# Designing a minibinder for gamma-DL-glutamyl hydrolase

The target, gamma-DL-glutamyl hydrolase from Bacteroidota (possibly one domain of it): MKTTLYSSLLLVFIITACSFKKKEIAKSSVAFENIESLSKRDSIINYAKNYLNAPYLYAGNSPKTGFDCSGFVSFVFNHFEVNLPRSSSGYKNLGKPLNEKDFKVGDVLVFYGYQDRNIVGHLGIICKADGMQSEFIHASSGKAQSVTISSLGSDHYTKRFYKCIDVLEL

The starting binder, a 72-residue minibinder: MTDEEVLEKLENADDLVDFVLVFGEKFAPKKKKSDLKPENIDDELYEKMKEFFEKHPEKKKYFEQVERVKNR

Backbone model:
């Protein structure tokens, strides 16, 4: 009788301890995956920033010769085994548009063209997420004529904003 | 469009396509936008662009991409 009660208590304790440990492991796994995802996004932007001031080159996609907007985005993400369209027009229907509260570092901003506001004409990679005040790295032929950082919150880019997409979750 | 307005538009452009469209508006307003592409700049428009940057030598860097594509 005493042995039977002791065995029943031990079984209940083991089952309870296993259930607690299983929940703790699951919680740790979620936290680890979140940390790994943030590290990957930071790695993407750290890689992209190595090419700040690389020259603008029409139809360029190489750090040796220079980049256009989609060539730069493709080059950066290819390093991380993410294959993206070579032309900005390929982004028109790519991905699901994000709400500004969900913008993250490494998301791609898609803009209408400067002289032709009816087509997709420019791209950038968010390097500092702050909704519609986010900063992005891009190759531009304008004042910088290079890979540079600009603000989505400027009137110039806010007016041309089409969408932001998470290219890691296509 | 004034020369100053052209130069302001070029500073705000993001792509060489924008450059060609700006100069097409100024010097070839009867051409269709679909005919105004960096890879197919006609000689007349190219010479107008060249003449423009001869007047604005401090902005010659904007023209270098056009020269590269035209002479490719």

The target's site has a middle region of His122, Ser140 and Ser141, with His156, Tyr157 and Arg160 on a nearby helix. Around it lie loops bearing Tyr56 to Tyr58, Tyr114 and Gln115, and Gly142 to Gln145.

All structures and outcomes here are model predictions, untested by experiment. Each step makes replacements in the binder and compares the result with the parent sequence, the best design so far.

## The central loop and helix 2

Problem 1. Is the Ala13Ser, Asp14Ile, Leu16Ile variant predicted to be a poorer binder than the parent sequence?

Solution. Yes, far poorer. In the parent, loop residues Ala13 and Asp14 hydrogen-bond to the target's Ser140, Asp14 forms a salt bridge with Arg160, and Leu16 rests on Tyr58. The variant cannot be placed reliably. Putting a hydrocarbon among polar partners at position 14 is a plausible cause, but the three effects cannot be separated.

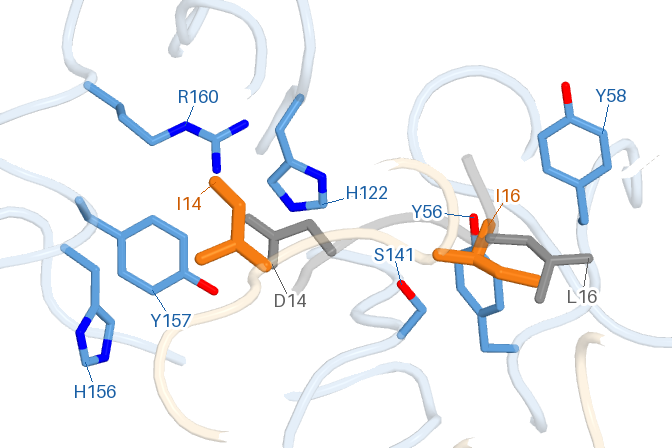
Asp14Ile and Leu16Ile near Tyr58, His122 and Arg160, with old side chains gray, new ones orange and target residues blue. The close-ups each come from a single predicted structure, whose polar contacts are dashed; the text follows the consensus of the predictions, so the two can differ.

Problem 2. On the predictions, should Ala13Met with Asp15Gly be avoided?

Solution. Yes, expected binding drops sharply. Position 13 loses its backbone hydrogen bond to the target's Ser140, position 15 loses its bond to Tyr56, and the binder's Asp14 lets go of Ser141. A bulky methionine and a flexible glycine may together unsettle the loop.

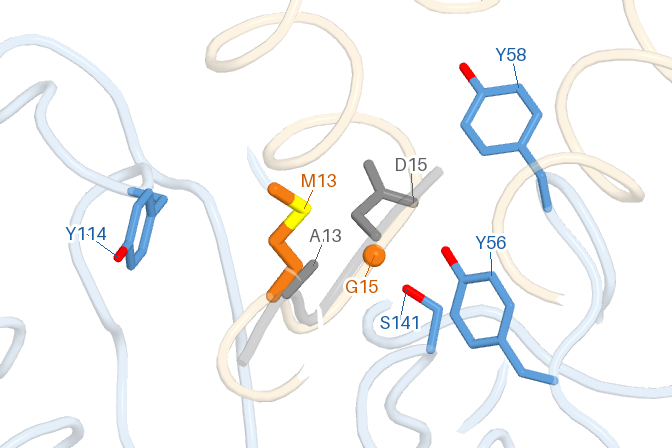
Ala13Met and Asp15Gly with the target's Tyr56, Tyr114 and Ser141.

Problem 3. Is Phe19Ile a predicted upgrade?

Solution. Yes, an upgrade. In helix 2, Phe19 lies against the target's Ser141, which Ile19 only grazes, while the binder's Lys61 gains a hydrogen bond to the Lys143 backbone. The smaller side chain may let the surfaces settle together. Phe19Ile is carried forward.

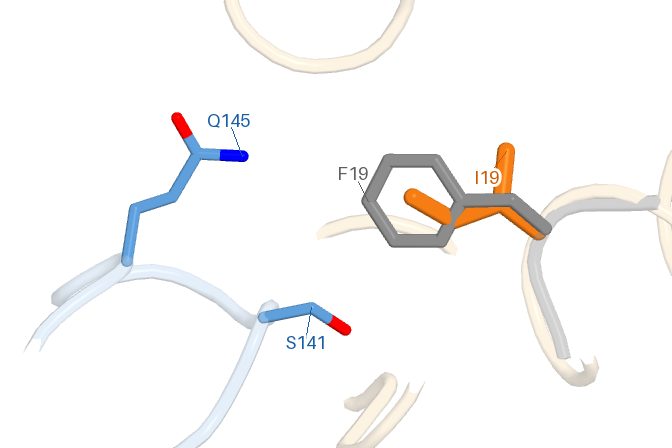
Phe19Ile with the target's Ser141 and Gln145.

Problem 4. Determine whether predicted binding rises after Lys33Val and Glu39Ile.

Solution. No, it falls steeply. These binder loop residues hydrogen-bond to the target's Gln115 backbone and Tyr58, respectively. Hydrocarbon side chains can make neither bond: Val33 just brushes Asp116, and Ile39 finds no lasting partner. Either loss could contribute.

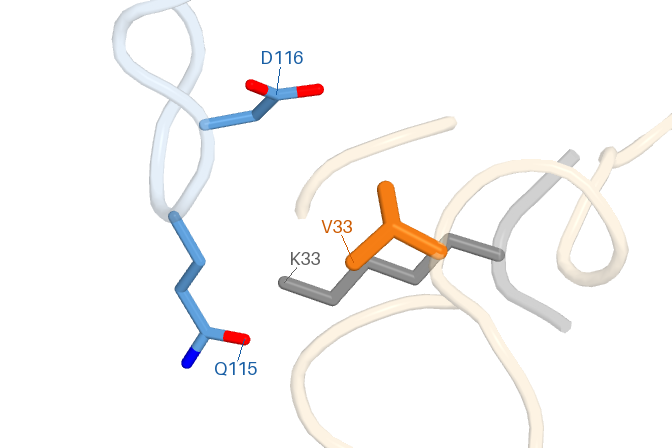
Lys33Val with the target's Gln115 and Asp116.

Problem 5. Is the Asp18Leu variant expected to be a poorer binder than its parent?

Solution. Yes, much poorer. Asp18, in helix 2, lies against the target's Tyr114 and Gln115 and hydrogen-bonds to the Gln115 backbone. With leucine, no dependable binding arrangement emerges. The two side chains are similar in shape, which suggests that this spot needs polarity or charge.

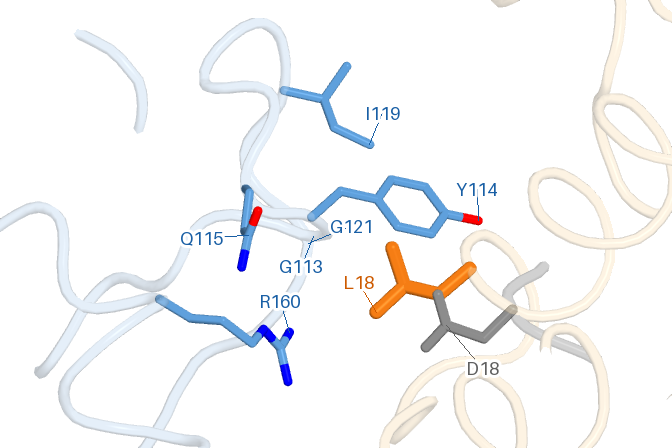
Asp18Leu with the target's Tyr114, Gln115 and Arg160.

## Helix 4 and the polar middle of the site

Problem 6. Do the predictions say to avoid Lys61Thr with Tyr62Thr?

Solution. Not necessarily; the pair is about neutral. In helix 4, Thr61 gives up lysine's bond to the target's Lys143 backbone but still touches Gln145. Thr62 trades contact with Gly142 for a hydrogen bond to Gln145. Gains and losses may cancel, and the parent sequence stays.

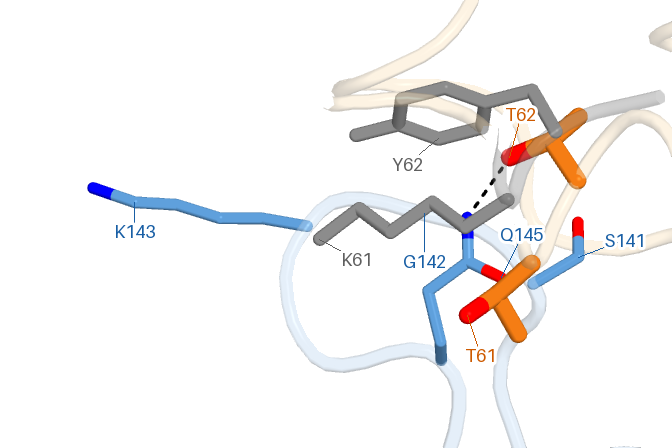
Lys61Thr and Tyr62Thr with the target's Gly142, Lys143 and Gln145.

Problem 7. Is Asp14Gln an upgrade in the model?

Solution. No, a large downgrade. Glutamine keeps the hydrogen bonds to the target's Ser140 and Tyr157 and adds others, including one to His156. Being neutral, however, it loses the salt bridge to Arg160, which the binder's Asp18 takes up. Extra hydrogen bonds apparently cannot replace a short, charged side chain here.

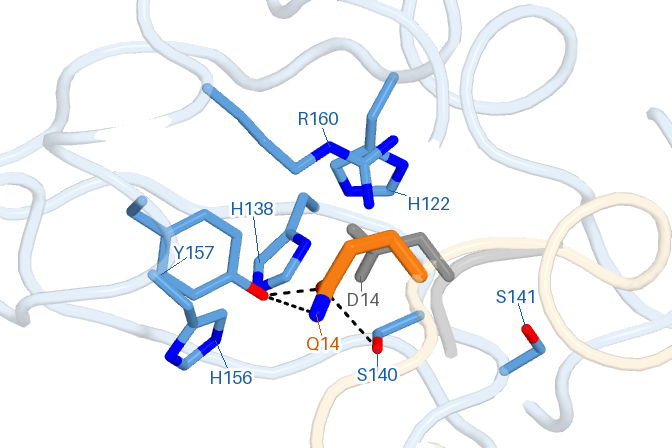
Asp14Gln with the target's Ser140, His156, Tyr157 and Arg160.

Problem 8. Determine whether computed binding rises after Asp14Tyr, Glu39Arg and Lys61His.

Solution. No, it falls a long way, and the binder's placement becomes uncertain. The replacements remove the side chains that bond to the target's Arg160, Tyr58 and Lys143. Given step 7, a large neutral ring at position 14 is a likely culprit, though it is not tested alone.

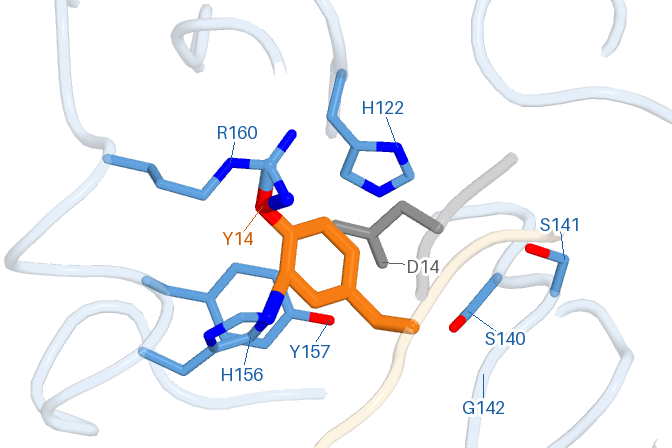
Asp14Tyr with the target's His122, Ser140, Tyr157 and Arg160.

Problem 9. Is the Asp15Gln, Asp18Ile variant modelled as a poorer binder than its parent?

Solution. Yes, far poorer, with no trustworthy fit to the target. The parent's aspartates hydrogen-bond to the target's Tyr56 and Gln115 backbone. Isoleucine at 18 may fail as leucine does, so little can be concluded about Gln15.

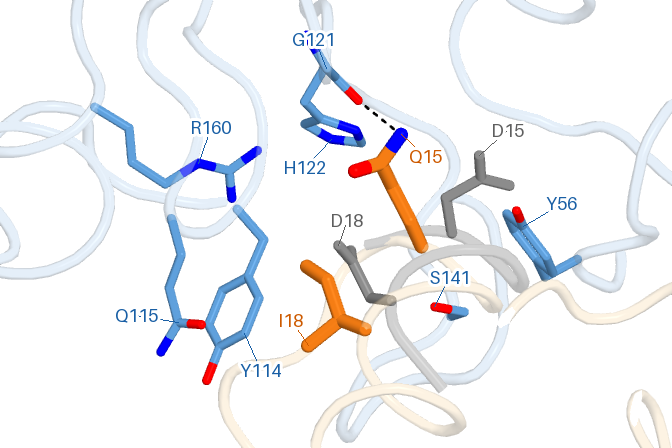
Asp15Gln and Asp18Ile with the target's Tyr56, Tyr114, Gln115 and Arg160.

Problem 10. Going by the model, should Ala13Pro with Arg68Leu be avoided?

Solution. Yes, predicted binding drops heavily. Pro13 keeps the backbone bond to the target's Gly142 but loses the one to Ser140. In helix 4, Leu68 does not maintain arginine's contact with Leu57. Proline's rigid ring may distort the loop, although both replacements could matter.

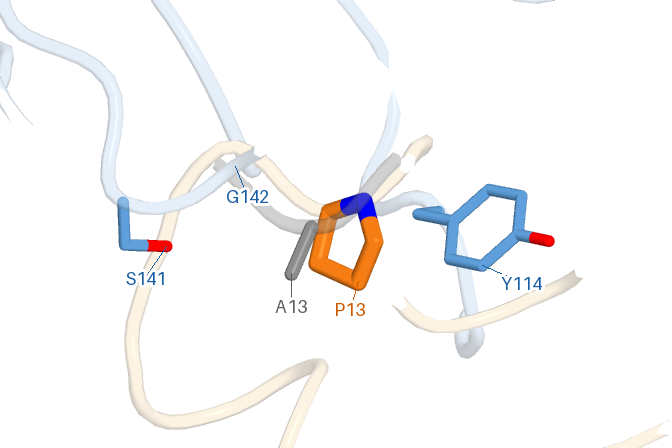
Ala13Pro with the target's Tyr114, Ser141 and Gly142.

## The tyrosine-bearing loops of the target

Problem 11. Is the combination of Lys9Glu, Ala13Leu and Leu16Phe a predicted upgrade?

Solution. No, a major downgrade. Glu9, in helix 1, and Leu13 both settle against the target's Tyr114, and Phe16 lies on Tyr56 as well as Tyr58. Meanwhile position 13 loses its Ser140 bond, and the binder's Asp18 leaves Gln115. The added bulk may displace the loop, outweighing the extra contact.

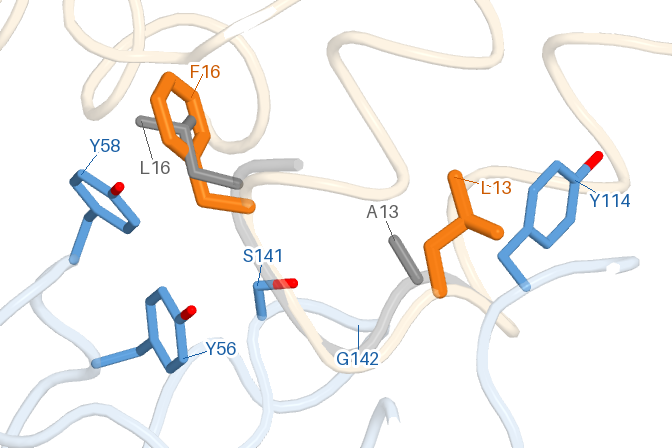
Ala13Leu and Leu16Phe with the target's Tyr56, Tyr58 and Tyr114.

Problem 12. Determine whether expected binding rises after Lys9Trp, Lys33Ser and Tyr62Asp.

Solution. No, it falls markedly. Trp9 covers the target's Tyr114 and Gln115, which lysine scarcely reaches. Ser33 bonds to Asp116 instead of Gln115, and Asp62 leaves Gly142 to bond to Gln145. The binder's Asp18 and Leu21 also lose Gln115. That rearrangement may be costly, but no single replacement can be blamed.

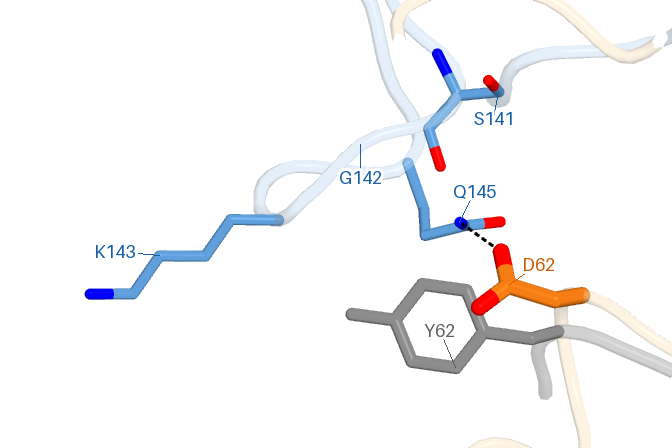
Tyr62Asp with the target's Gly142, Lys143 and Gln145.

Problem 13. Is the Leu16Pro variant predicted to be a poorer binder than its parent?

Solution. Yes, a poorer binder. At the start of helix 2, Pro16 touches the target's Tyr56 and Tyr58, but leucine's backbone hydrogen bond to Tyr56 disappears, as does that residue's bond with the binder's Asp15. Proline has no backbone NH to donate, which probably explains the decline.

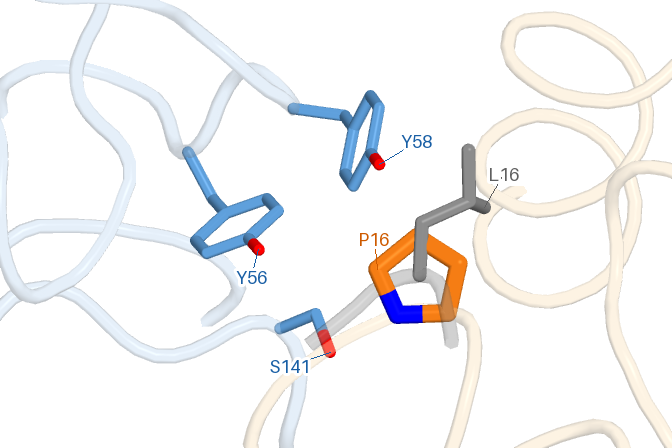
Leu16Pro with the target's Tyr56, Tyr58 and Ser141.

Problem 14. Do the predictions argue for avoiding Lys33Pro?

Solution. Yes, computed binding drops greatly. Pro33 loses lysine's hydrogen bond to the target's Gln115 backbone, and the binder's Asp18 leaves Gln115 too. Valine and serine at 33 accompany the same losses, suggesting that lysine's long reach and amine help to secure this edge.

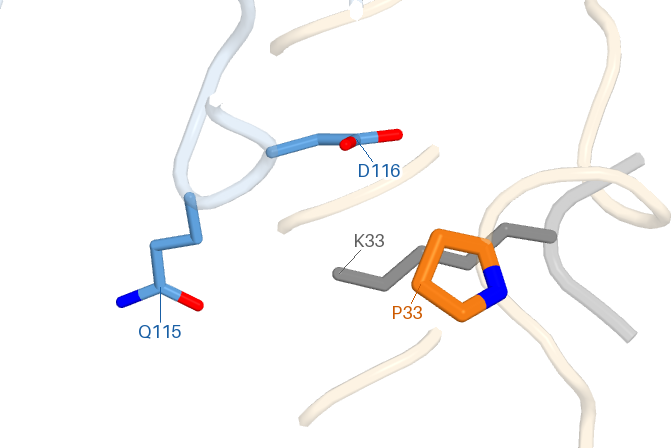
Lys33Pro with the target's Gln115 and Asp116.

Problem 15. Are Asp18His, Glu39Val and Lys61Ser together an expected upgrade?

Solution. No, a downgrade. His18 keeps the target's Tyr114 but loses Gln115, Val39 touches Tyr58 without hydrogen-bonding, and Ser61 bonds to Gln145 in place of Lys143. The binder's unchanged Asp14 also loses its bonds to Ser140 and Tyr157, so the cost may lie partly in the middle of the site.

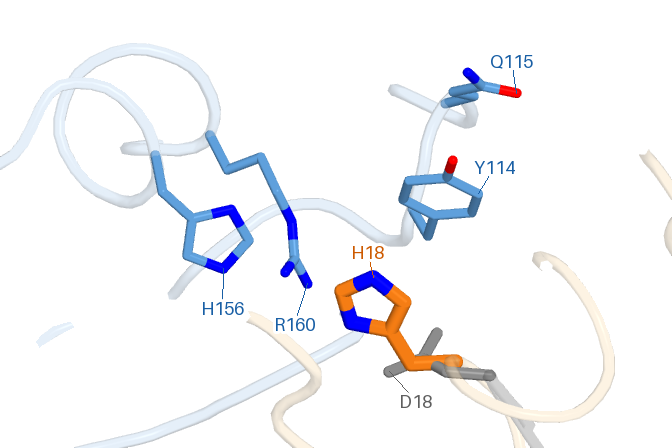
Asp18His with the target's Tyr114, Gln115 and Arg160.

Problem 16. Determine whether predicted binding rises after Asp15Ser and Val22Ile.

Solution. Yes, it rises. Ser15 gives up the hydrogen bond to the target's Tyr56 but keeps its backbone bond to Ser141. Position 22, in helix 2, shifts from Gln115 to Tyr114, joined by the binder's Leu21. Better nonpolar cover of that ring may help, though neither replacement is tested alone. Asp18 trades its Gln115 bond for a salt bridge with Arg160, but rejected variants do this too, so it cannot explain the gain by itself. Both replacements are carried forward.

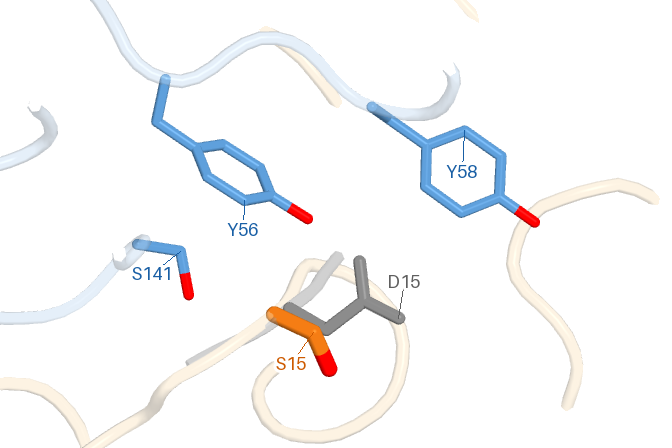
Asp15Ser with the target's Tyr56, Tyr58 and Ser141.

Problem 17. Is the Val17Glu, Asp18Glu, Glu67Lys variant predicted to be a poorer binder than its parent?

Solution. No, it is a better binder. In helix 2, Glu17 lies against the target's Tyr58, which valine hardly meets. Glu18 keeps the Arg160 salt bridge and also reaches Tyr114. Position 67, in helix 4, has no steady target contact before or after. The longer acids may fit better, but the credit belongs to the set, and all three are carried forward.

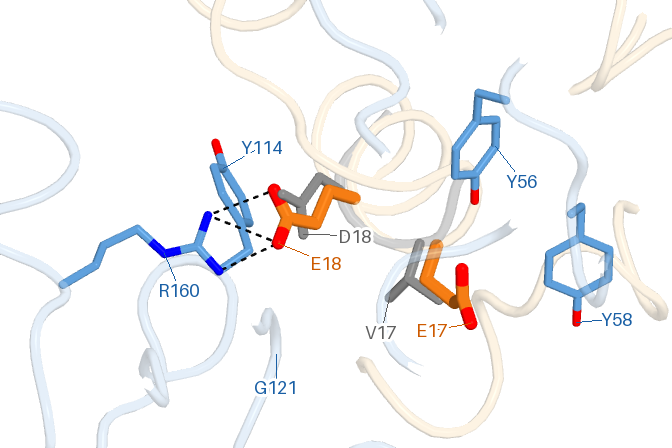
Val17Glu and Asp18Glu with the target's Tyr58, Tyr114 and Arg160.

## What the target wants

The best design overall comes from step 17: MTDEEVLEKLENADSLEEIVLIFGEKFAPKKKKSDLKPENIDDELYEKMKEFFEKHPEKKKYFEQVKRVKNR

It carries Asp15Ser, Val17Glu, Asp18Glu, Phe19Ile, Val22Ile and Glu67Lys. It is predicted to bind far better than the starting design, with a confidently modelled interface.

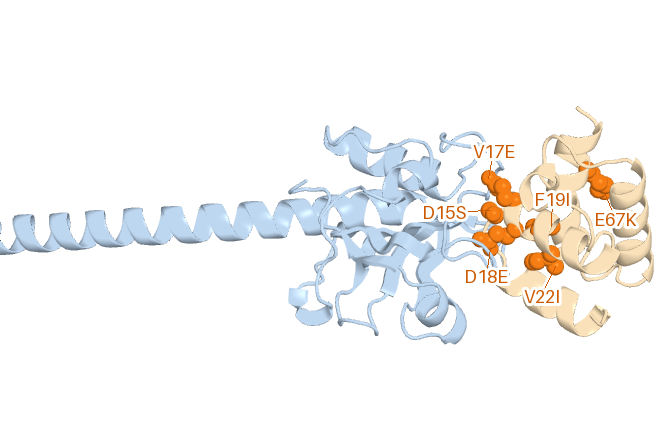
The whole final complex, with the target pale blue, the binder pale orange and side chains that differ from the start as orange spheres.

The predictions favor a binder with two acids facing the target's Arg160: a short aspartate at 14, which also hydrogen-bonds to Ser140 and Tyr157, and an acid at 18, glutamate in the best design. Small residues, Ala13 and Ser15, flank Asp14 and bond through their backbones to the target's Ser141 and, for Ala13, Gly142.

Around this center, the favored binder has Leu16, with a free backbone NH, beside the target's Tyr56, and isoleucine rather than phenylalanine at 19. Its nonpolar Leu21 and Ile22 cover Tyr114, while Glu17 and Glu39 meet Tyr58. Lysine is the preferred residue at 33, although it has no steady target contact in the best design. Positions 61 and 62 appear more forgiving, accepting a pair of threonines.

The predictions argue against neutral residues at 14, hydrocarbon side chains at 18, and proline at 16 or 33. Anything larger than alanine at 13 is also suspect, though that evidence comes only from combined replacements.